# Variants of a minibinder against a MarR family regulator

The target is a bacterial MarR family transcriptional regulator.

Target sequence: MTRHDKTATECATKTPAPDASSEPSSADLLRLDNFLCFSVYATGHAFNRVYKPLLDELGLTYPQFLVMAALWEGDDRTIGSLGGALGLESSTLTPLVKRLETAGLLVRRRDTRDERVVRVSLTEKGHALRDAAGGIPACVFEATGMGLAELVALKAGLERLRKGLTAYAQDHGEPGDGR

Starting binder sequence: SSGERITRRYIRQMREFAANIRKYAPGLTDDEVRFIKKLIRAAVARDYDRMRELLKEGAELVKGGTEAFRFTMHIISYFVLRMIRLHEERLRRQ

Predicted starting complex, target first:
């Protein structure tokens, strides 16, 4: 208050109208609502909230559902291959796979050629679960309130964003970038 | 029924998408546009056997297709598969 009065002395010599500035302040530019990265983060959170009741009926968490989806696309994969497909480190992936094995949905076994490599494949129960999960993607798309055209454009934009950020990080900060 | 409402909504959205396909998916080749329109025509006609055939064909075509084609086919396939599933449910109830 006191600083504002001294700083705005020329304006204060008139009875000032309420501030109707049309130019954004630094505080406006730093609002969370304006951050693209926060919009992406918050959207991911919203997806998880939509998925949760649907996946609870299947007995799956969202990360477990992603593991199952990867195996439905192509069964009998190494932990390394699954990690690469999902963008997950083995330390994150191994507990997920173990819980799915305990639930009877998949089995782990050692690779016959390299005992340090673990292979993962679906059980009959794991294959059958795909039918029960088959409606989830359409339900999630309906929950967005977006039409086909908007979803196509959004998916393309998100992939472009991800690729740009990944390429920048590889060029400017990750070990082993393009040397 | 709710299934019929969903089916009609999907057909309307697919018609609109096909009519403006270059606007919504500008990276598609002419051949890819023709394929997507062929799939949409089958869905609009509710030709479920043809829809299944075209989904199989599309799955092969995306392997050599543009990124725009892969993304577009990914989304459309869920809509088309939902329509097929709703149709199969109706047949089981009869």
């Amino acid at each position: 208050m006191t600083r504002h009065d001294k700083t705005a002395t020329e304006c204060a010599t008139k009875t000032p109208a309420p501030d109707a500035s049309s130019e954004p302040s630094s505080a406006d530019l730093l609002r969370l609502d304006n951050f693209l990265c926060f919009s992406v983060y918050a959207t991911g959170h919203a997806f998880n909230r939509v998925y949760k009741p649907l996946l609870d009926e299947l007995g799956l968490t969202y990360p477990q559902f992603l593991v199952m989806a990867a195996l439905w696309e192509g069964d009998d994969r190494t932990i390394g291959s699954l990690g690469g497909a999902l963008g997950l480190e083995s330390s994150t992936l191994t507990p997920l796979v173990k819980r799915l094995e305990t639930a009877g949905l998949l089995v782990r076994r050692r690779d016959t050629r390299d005992e340090r490599v673990v292979r993962v494949s679906l059980t009959e129960k794991g294959h059958a679960l795909r039918d029960a999960a088959g409606g989830i993607p359409a339900c999630v798309f309906e929950a967005t309130g977006m039409g086909l055209a908007e979803l196509v454009a959004l998916k393309a934009g998100l992939e472009r964003l991800r690729k740009g950020l990944t390429a920048y990080a590889q060029d400017h900060g990750e070990p082993g970038d393009g040397r | 029924s709710s299934g019929e409402r969903i089916t009609r909504r999907y057909i309307r959205q697919m018609r609109e998408f096909a009519a403006n396909i270059r606007k919504y998916a500008p990276g598609l080749t002419d051949d890819e546009v023709r394929f997507i329109k062929k799939l949409i025509r089958a869905a609009v006609a509710r030709d479920y056997d043809r829809m299944r055939e075209l989904l199989k064909e599309g799955a092969e075509l995306v392997k050599g297709g543009t990124e725009a084609f892969r993304f577009t086919m990914h989304i459309i396939s869920y809509f088309v598969l939902r329509m097929i599933r709703l149709h199969e449910e109706r047949l089981r109830r009869q």

All structures and binding outcomes described here are computed, and none comes from an experiment.

## 1. Phe17→Val

Phe17→Val, in binder helix 1, gives a poorer predicted binder than the starting design, which remains the current lead. The phenyl ring lies against target Leu148, Ala149 and Val152. Valine keeps the first two contacts but falls short of Val152, suggesting that this nonpolar patch calls for reach as well as hydrophobicity.

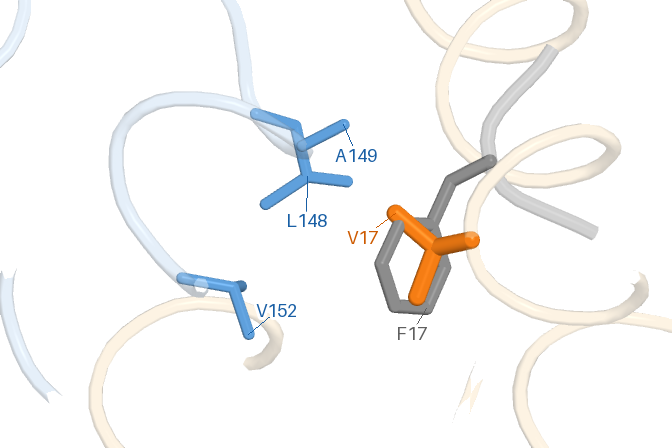
Phe17→Val beside target Leu148, Ala149 and Val152, with the old side chain in gray, the new one in orange and target residues in blue. In every panel, a dashed line is a polar contact in that particular model; a bond that most other predictions lack is treated as absent in the text.

## 2. Tyr78→Leu

Tyr78→Leu, in binder helix 4, is predicted to improve binding, and the variant becomes the current lead. Tyrosine contacts target Pro137 and Phe141, whereas leucine contacts Pro137 and Ala138. A compact aliphatic side chain may suit this nonpolar surface better than a phenol.

Other contacts shift too. Binder Phe79 gains target Phe141, binder Phe71 exchanges target Ala156 and Glu159 for Val152, and binder Arg9 loses its salt bridge to target Glu142.

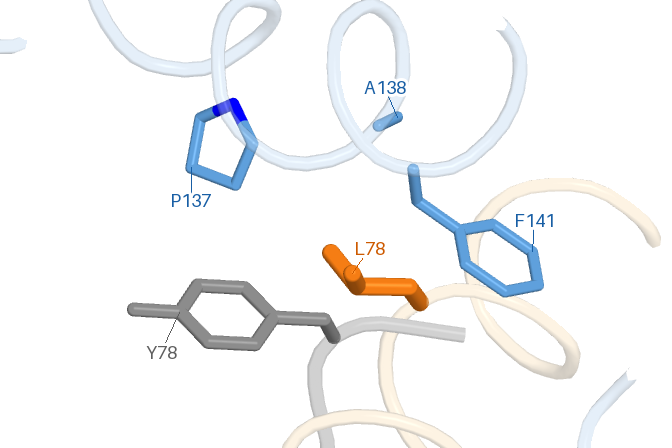
Tyr78→Leu with target Pro137, Ala138 and Phe141.

## 3. Gln13→Glu

With Gln13→Glu in binder helix 1, predicted affinity is lower, and glutamine stays. Both residues hydrogen-bond to the backbone of target Leu148, and glutamate also touches target Gly147. Binder Ile75 gains target Val152 and Lys155, but binder Phe79 loses target Phe141 and binder Phe71 shifts from Val152 to target Glu159. The cost may lie in this rearrangement or in partly shielding a negative charge from water.

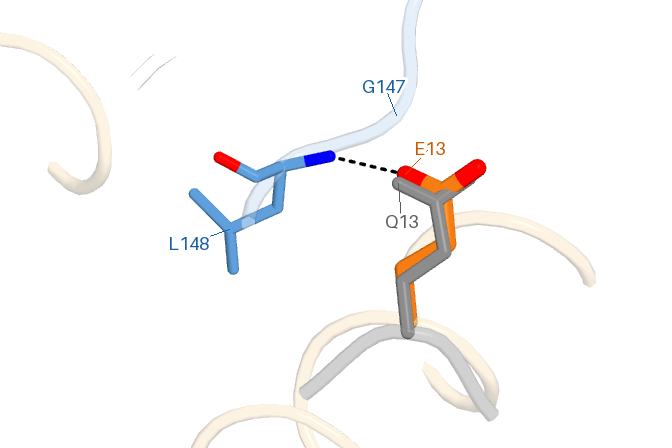
Gln13→Glu with target Gly147 and Leu148.

## 4. Phe71→Trp

Phe71→Trp, in binder helix 4, is inferior by the score and is dropped. Phenylalanine rests on target Val152 and Lys155. Tryptophan keeps Lys155 and extends to target Ala156 and Glu159, while binder Ile75 picks up Val152. The larger ring appears to trade a hydrophobic partner for a more polar stretch of the target helix.

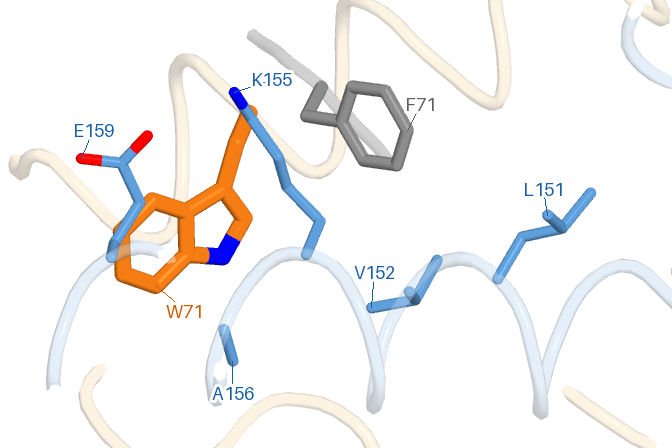
Phe71→Trp with target Val152, Lys155, Ala156 and Glu159.

## 5. Thr72→Met

Thr72→Met, in binder helix 4, is predicted to impair binding severely, so the current lead stands. Threonine only grazes target Val152, whereas methionine packs against it. Binder Arg9 regains its salt bridge to target Glu142 and binder Phe79 reaches target Leu151, but binder Leu78 loses target Ala138. These contacts do not explain so large a drop, although crowding by the longer side chain is possible.

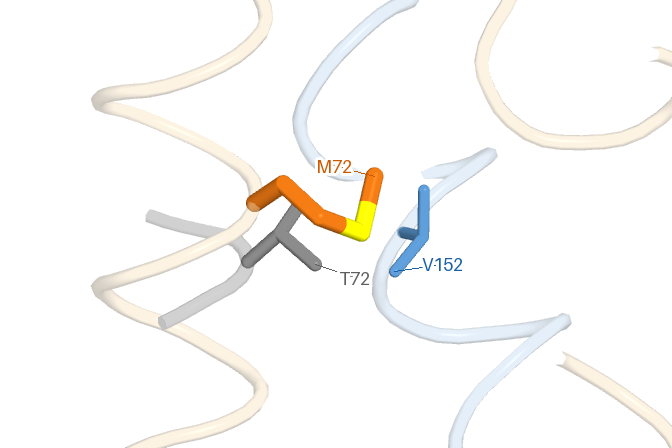
Thr72→Met with target Val152.

## 6. Gln13→Ile

Gln13→Ile, in binder helix 1, yields a far poorer predicted binder and is not kept. The variant cannot be placed reliably on the target, so its contacts are unknown. Glutamine hydrogen-bonds to the backbone of target Leu148, which an isoleucine side chain cannot do. Together with the glutamate result, this suggests a preference for a neutral polar group here.

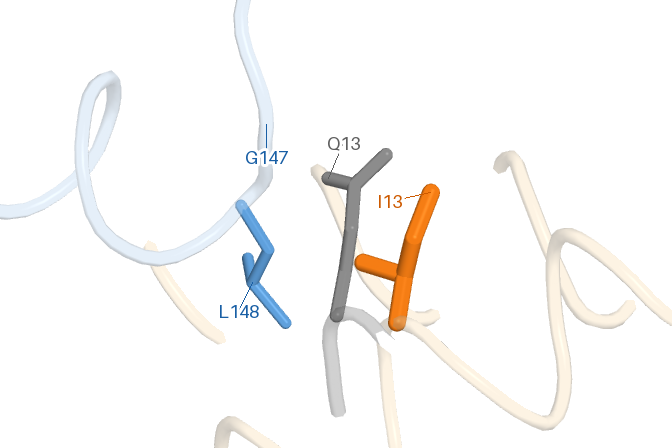
Gln13→Ile with target Gly147 and Leu148.

## 7. Arg82→Lys

Predicted affinity is higher with Arg82→Lys, in binder helix 4, and the change joins Leu78 in the current lead. Arginine forms a salt bridge with target Glu142, while lysine makes only marginal contact with it in this model. The contacts therefore do not account for the gain. Lysine keeps a positive charge near the acidic residue, and its smaller end group may be easier to accommodate.

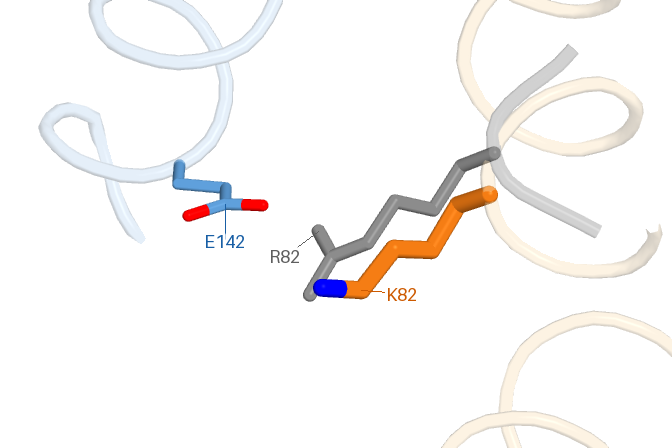
Arg82→Lys with target Glu142.

## 8. Gln13→Glu

Gln13→Glu, now made in the binder carrying Lys82, is inferior to the current lead by the score and is set aside. The hydrogen bond to the backbone of target Leu148 persists, and binder Ile75, Phe79 and Lys82 gain contacts with target Val152, Gly147 and Glu142, respectively. Since glutamate closely matches glutamine in shape, a loss in both backgrounds points to its charge as the likely cause.

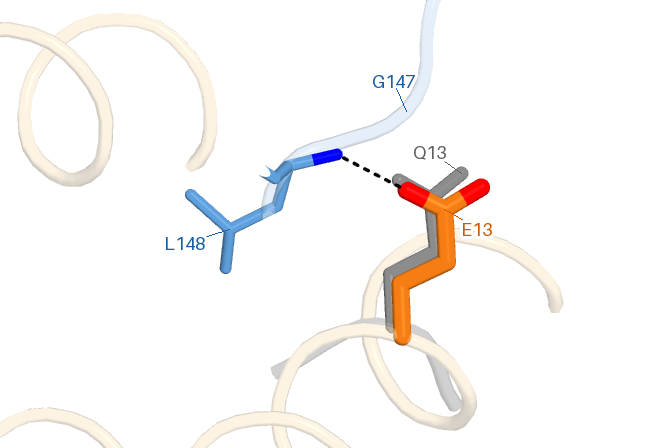
Gln13→Glu beside target Gly147 and Leu148.

## 9. Phe17→Tyr

Phe17→Tyr, in binder helix 1, is predicted to impair binding, and phenylalanine is retained. Either ring covers target Leu148, Ala149 and Val152, and binder Ile75 gains target Phe141, so no lost contact explains the result. The added hydroxyl may be poorly suited to this nonpolar patch.

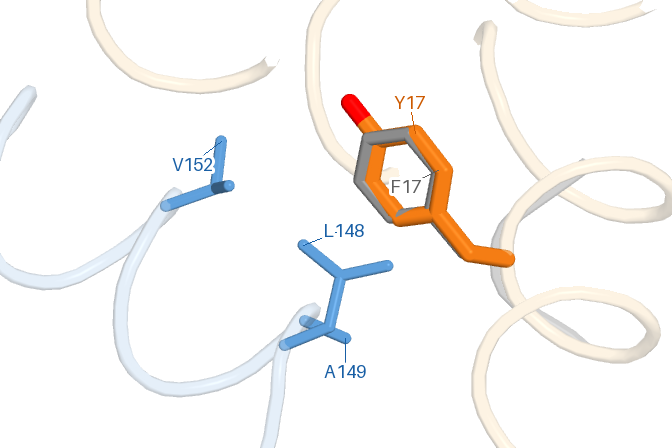
Phe17→Tyr with target Leu148, Ala149 and Val152.

## 10. Phe79→Met

Phe79→Met, in binder helix 4, makes a better predicted binder and enters the current lead alongside Leu78 and Lys82. Methionine touches target Phe141 and Leu148, just as phenylalanine does. The difference is among its neighbors, as binder Tyr10 and Ile75 now also meet Phe141. A flexible, slimmer hydrophobic chain plausibly lets them close around the target's ring.

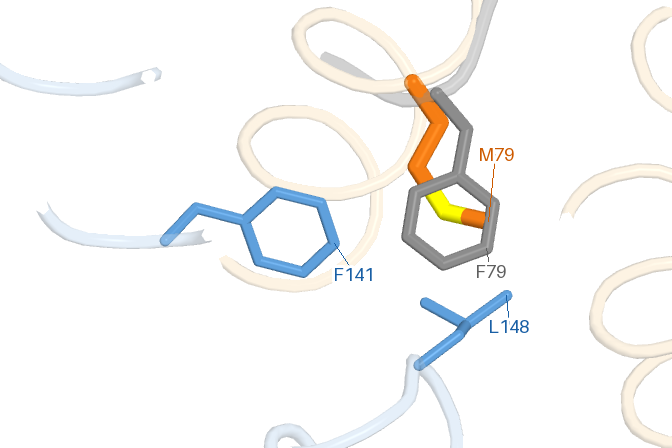
Phe79→Met with target Phe141 and Leu148.

## 11. Tyr24→Val

Tyr24→Val, in binder helix 1, leaves predicted affinity essentially unchanged, and the current lead keeps tyrosine. Tyrosine lies against target Ala149, and valine touches both Ala149 and Val152. Either seems to offer enough nonpolar surface, and the added contact brings no clear benefit.

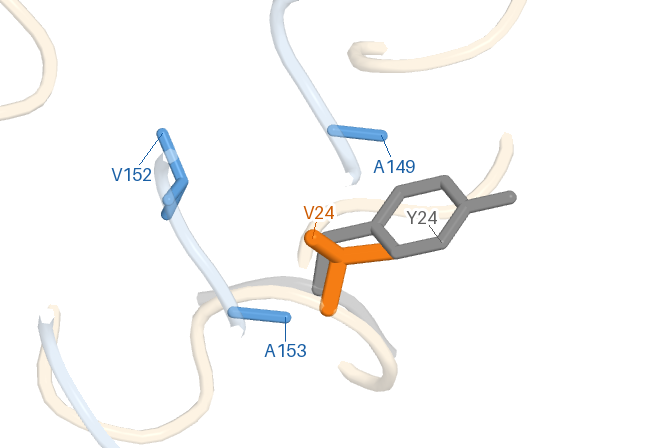
Tyr24→Val with target Ala149, Val152 and Ala153.

## 12. Leu78→Gly

With Leu78→Gly in binder helix 4, predicted affinity is much lower, and the change is rejected. In the current lead, leucine spans target Pro137, Ala138 and Phe141, whereas glycine merely brushes Ala138. Binder Thr72 also loses target Val152.

Target Glu142 gains a salt bridge from binder Arg9 and a hydrogen bond and packing from binder Tyr10, but these apparently cannot replace the hydrophobic cover. Glycine may also destabilize the helix.

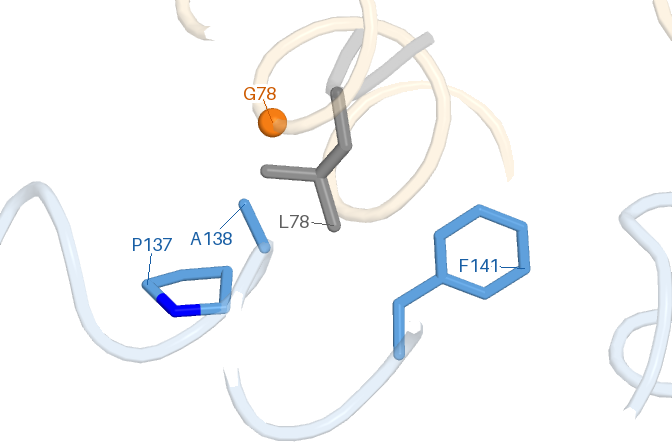
Leu78→Gly with target Pro137, Ala138 and Phe141.

## 13. Met79→Arg

Met79→Arg, in binder helix 4, is far inferior by the score, so methionine stays. Arginine retains the contact with target Leu148 but gives up target Phe141. Binder Tyr10 also loses that ring, although binder Phe71 gains it. Placing a charge among these nonpolar side chains probably carries a desolvation cost and disrupts their packing.

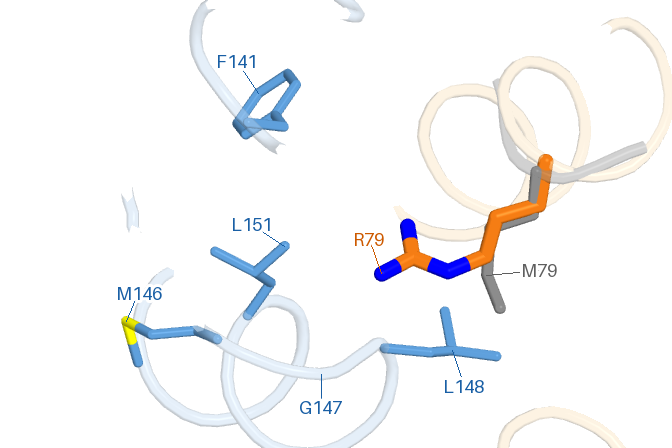
Met79→Arg with target Phe141, Met146, Gly147, Leu148 and Leu151.

## 14. Leu78→Ala

Leu78→Ala, in binder helix 4, gives a much poorer predicted binder and is not adopted. Alanine still touches leucine's target partners, Pro137, Ala138 and Phe141, and binder Arg9 and Tyr10 engage target Glu142 as in the glycine variant. Because alanine favors helices, lost side-chain volume is a likelier common cause of the two results than helix instability. A methyl group can touch the same residues while burying much less of their surface.

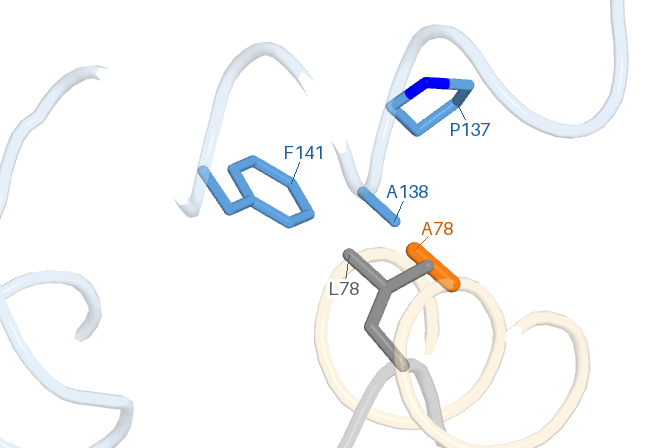
Leu78→Ala with target Pro137, Ala138 and Phe141.

## 15. Ala42→Val

Ala42→Val, in binder helix 2, is about level with the current lead by the score and is not carried forward. Neither residue makes a persistent contact with the target, consistent with a neutral change away from the interface.

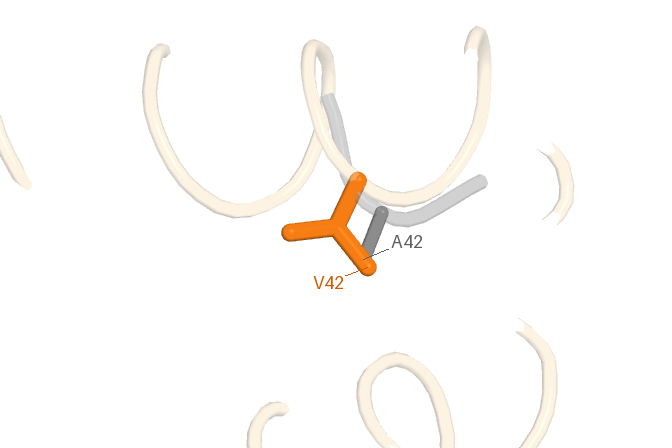
Ala42→Val, with no target residue near enough to be shown.

## The final design and what the predictions favor

The best design overall carries Tyr78→Leu/Phe79→Met/Arg82→Lys. It is a far better predicted binder than the starting design, and its interface is modelled with confidence.

Final binder sequence: SSGERITRRYIRQMREFAANIRKYAPGLTDDEVRFIKKLIRAAVARDYDRMRELLKEGAELVKGGTEAFRFTMHIISLMVLKMIRLHEERLRRQ

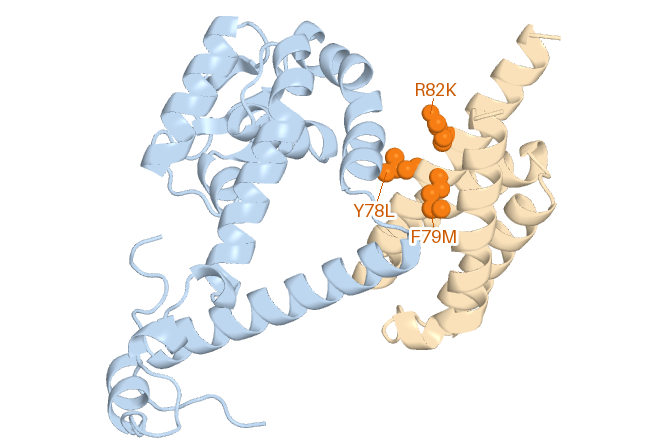
The final complex, with the target in pale blue, the binder in pale orange and side chains that differ from the start as orange spheres.

The predictions favor closely fitted hydrophobic side chains on binder helices 1 and 4. Binder Leu78 covers target Pro137, Ala138 and Phe141. Binder Met79 and Ile75 bridge target Phe141 and Leu148, with binder Tyr10 joining them on the former and Ile76 on the latter. Phenylalanine is preferred at binder position 17, over target Leu148, Ala149 and Val152, and at position 71, against target Leu151, Val152 and Lys155. Binder positions 24 and 42 tolerate valine.

Among the binder's polar residues, lysine is favored at position 82, where the final model shows a salt bridge to target Glu142. Neutral glutamine is favored at position 13, although its backbone hydrogen bond is not among the final model's contacts. Binder Glu67 sits near the like-charged target Glu159, a possible repulsion that no trial tests.

The predictions argue against shrinking binder position 17 or 78, adding bulk at 71 or 72, adding a hydroxyl at 17, and placing glutamate or isoleucine at 13 or arginine at 79. On this surface, a side chain's size and polarity appear to matter more than how many target residues it touches.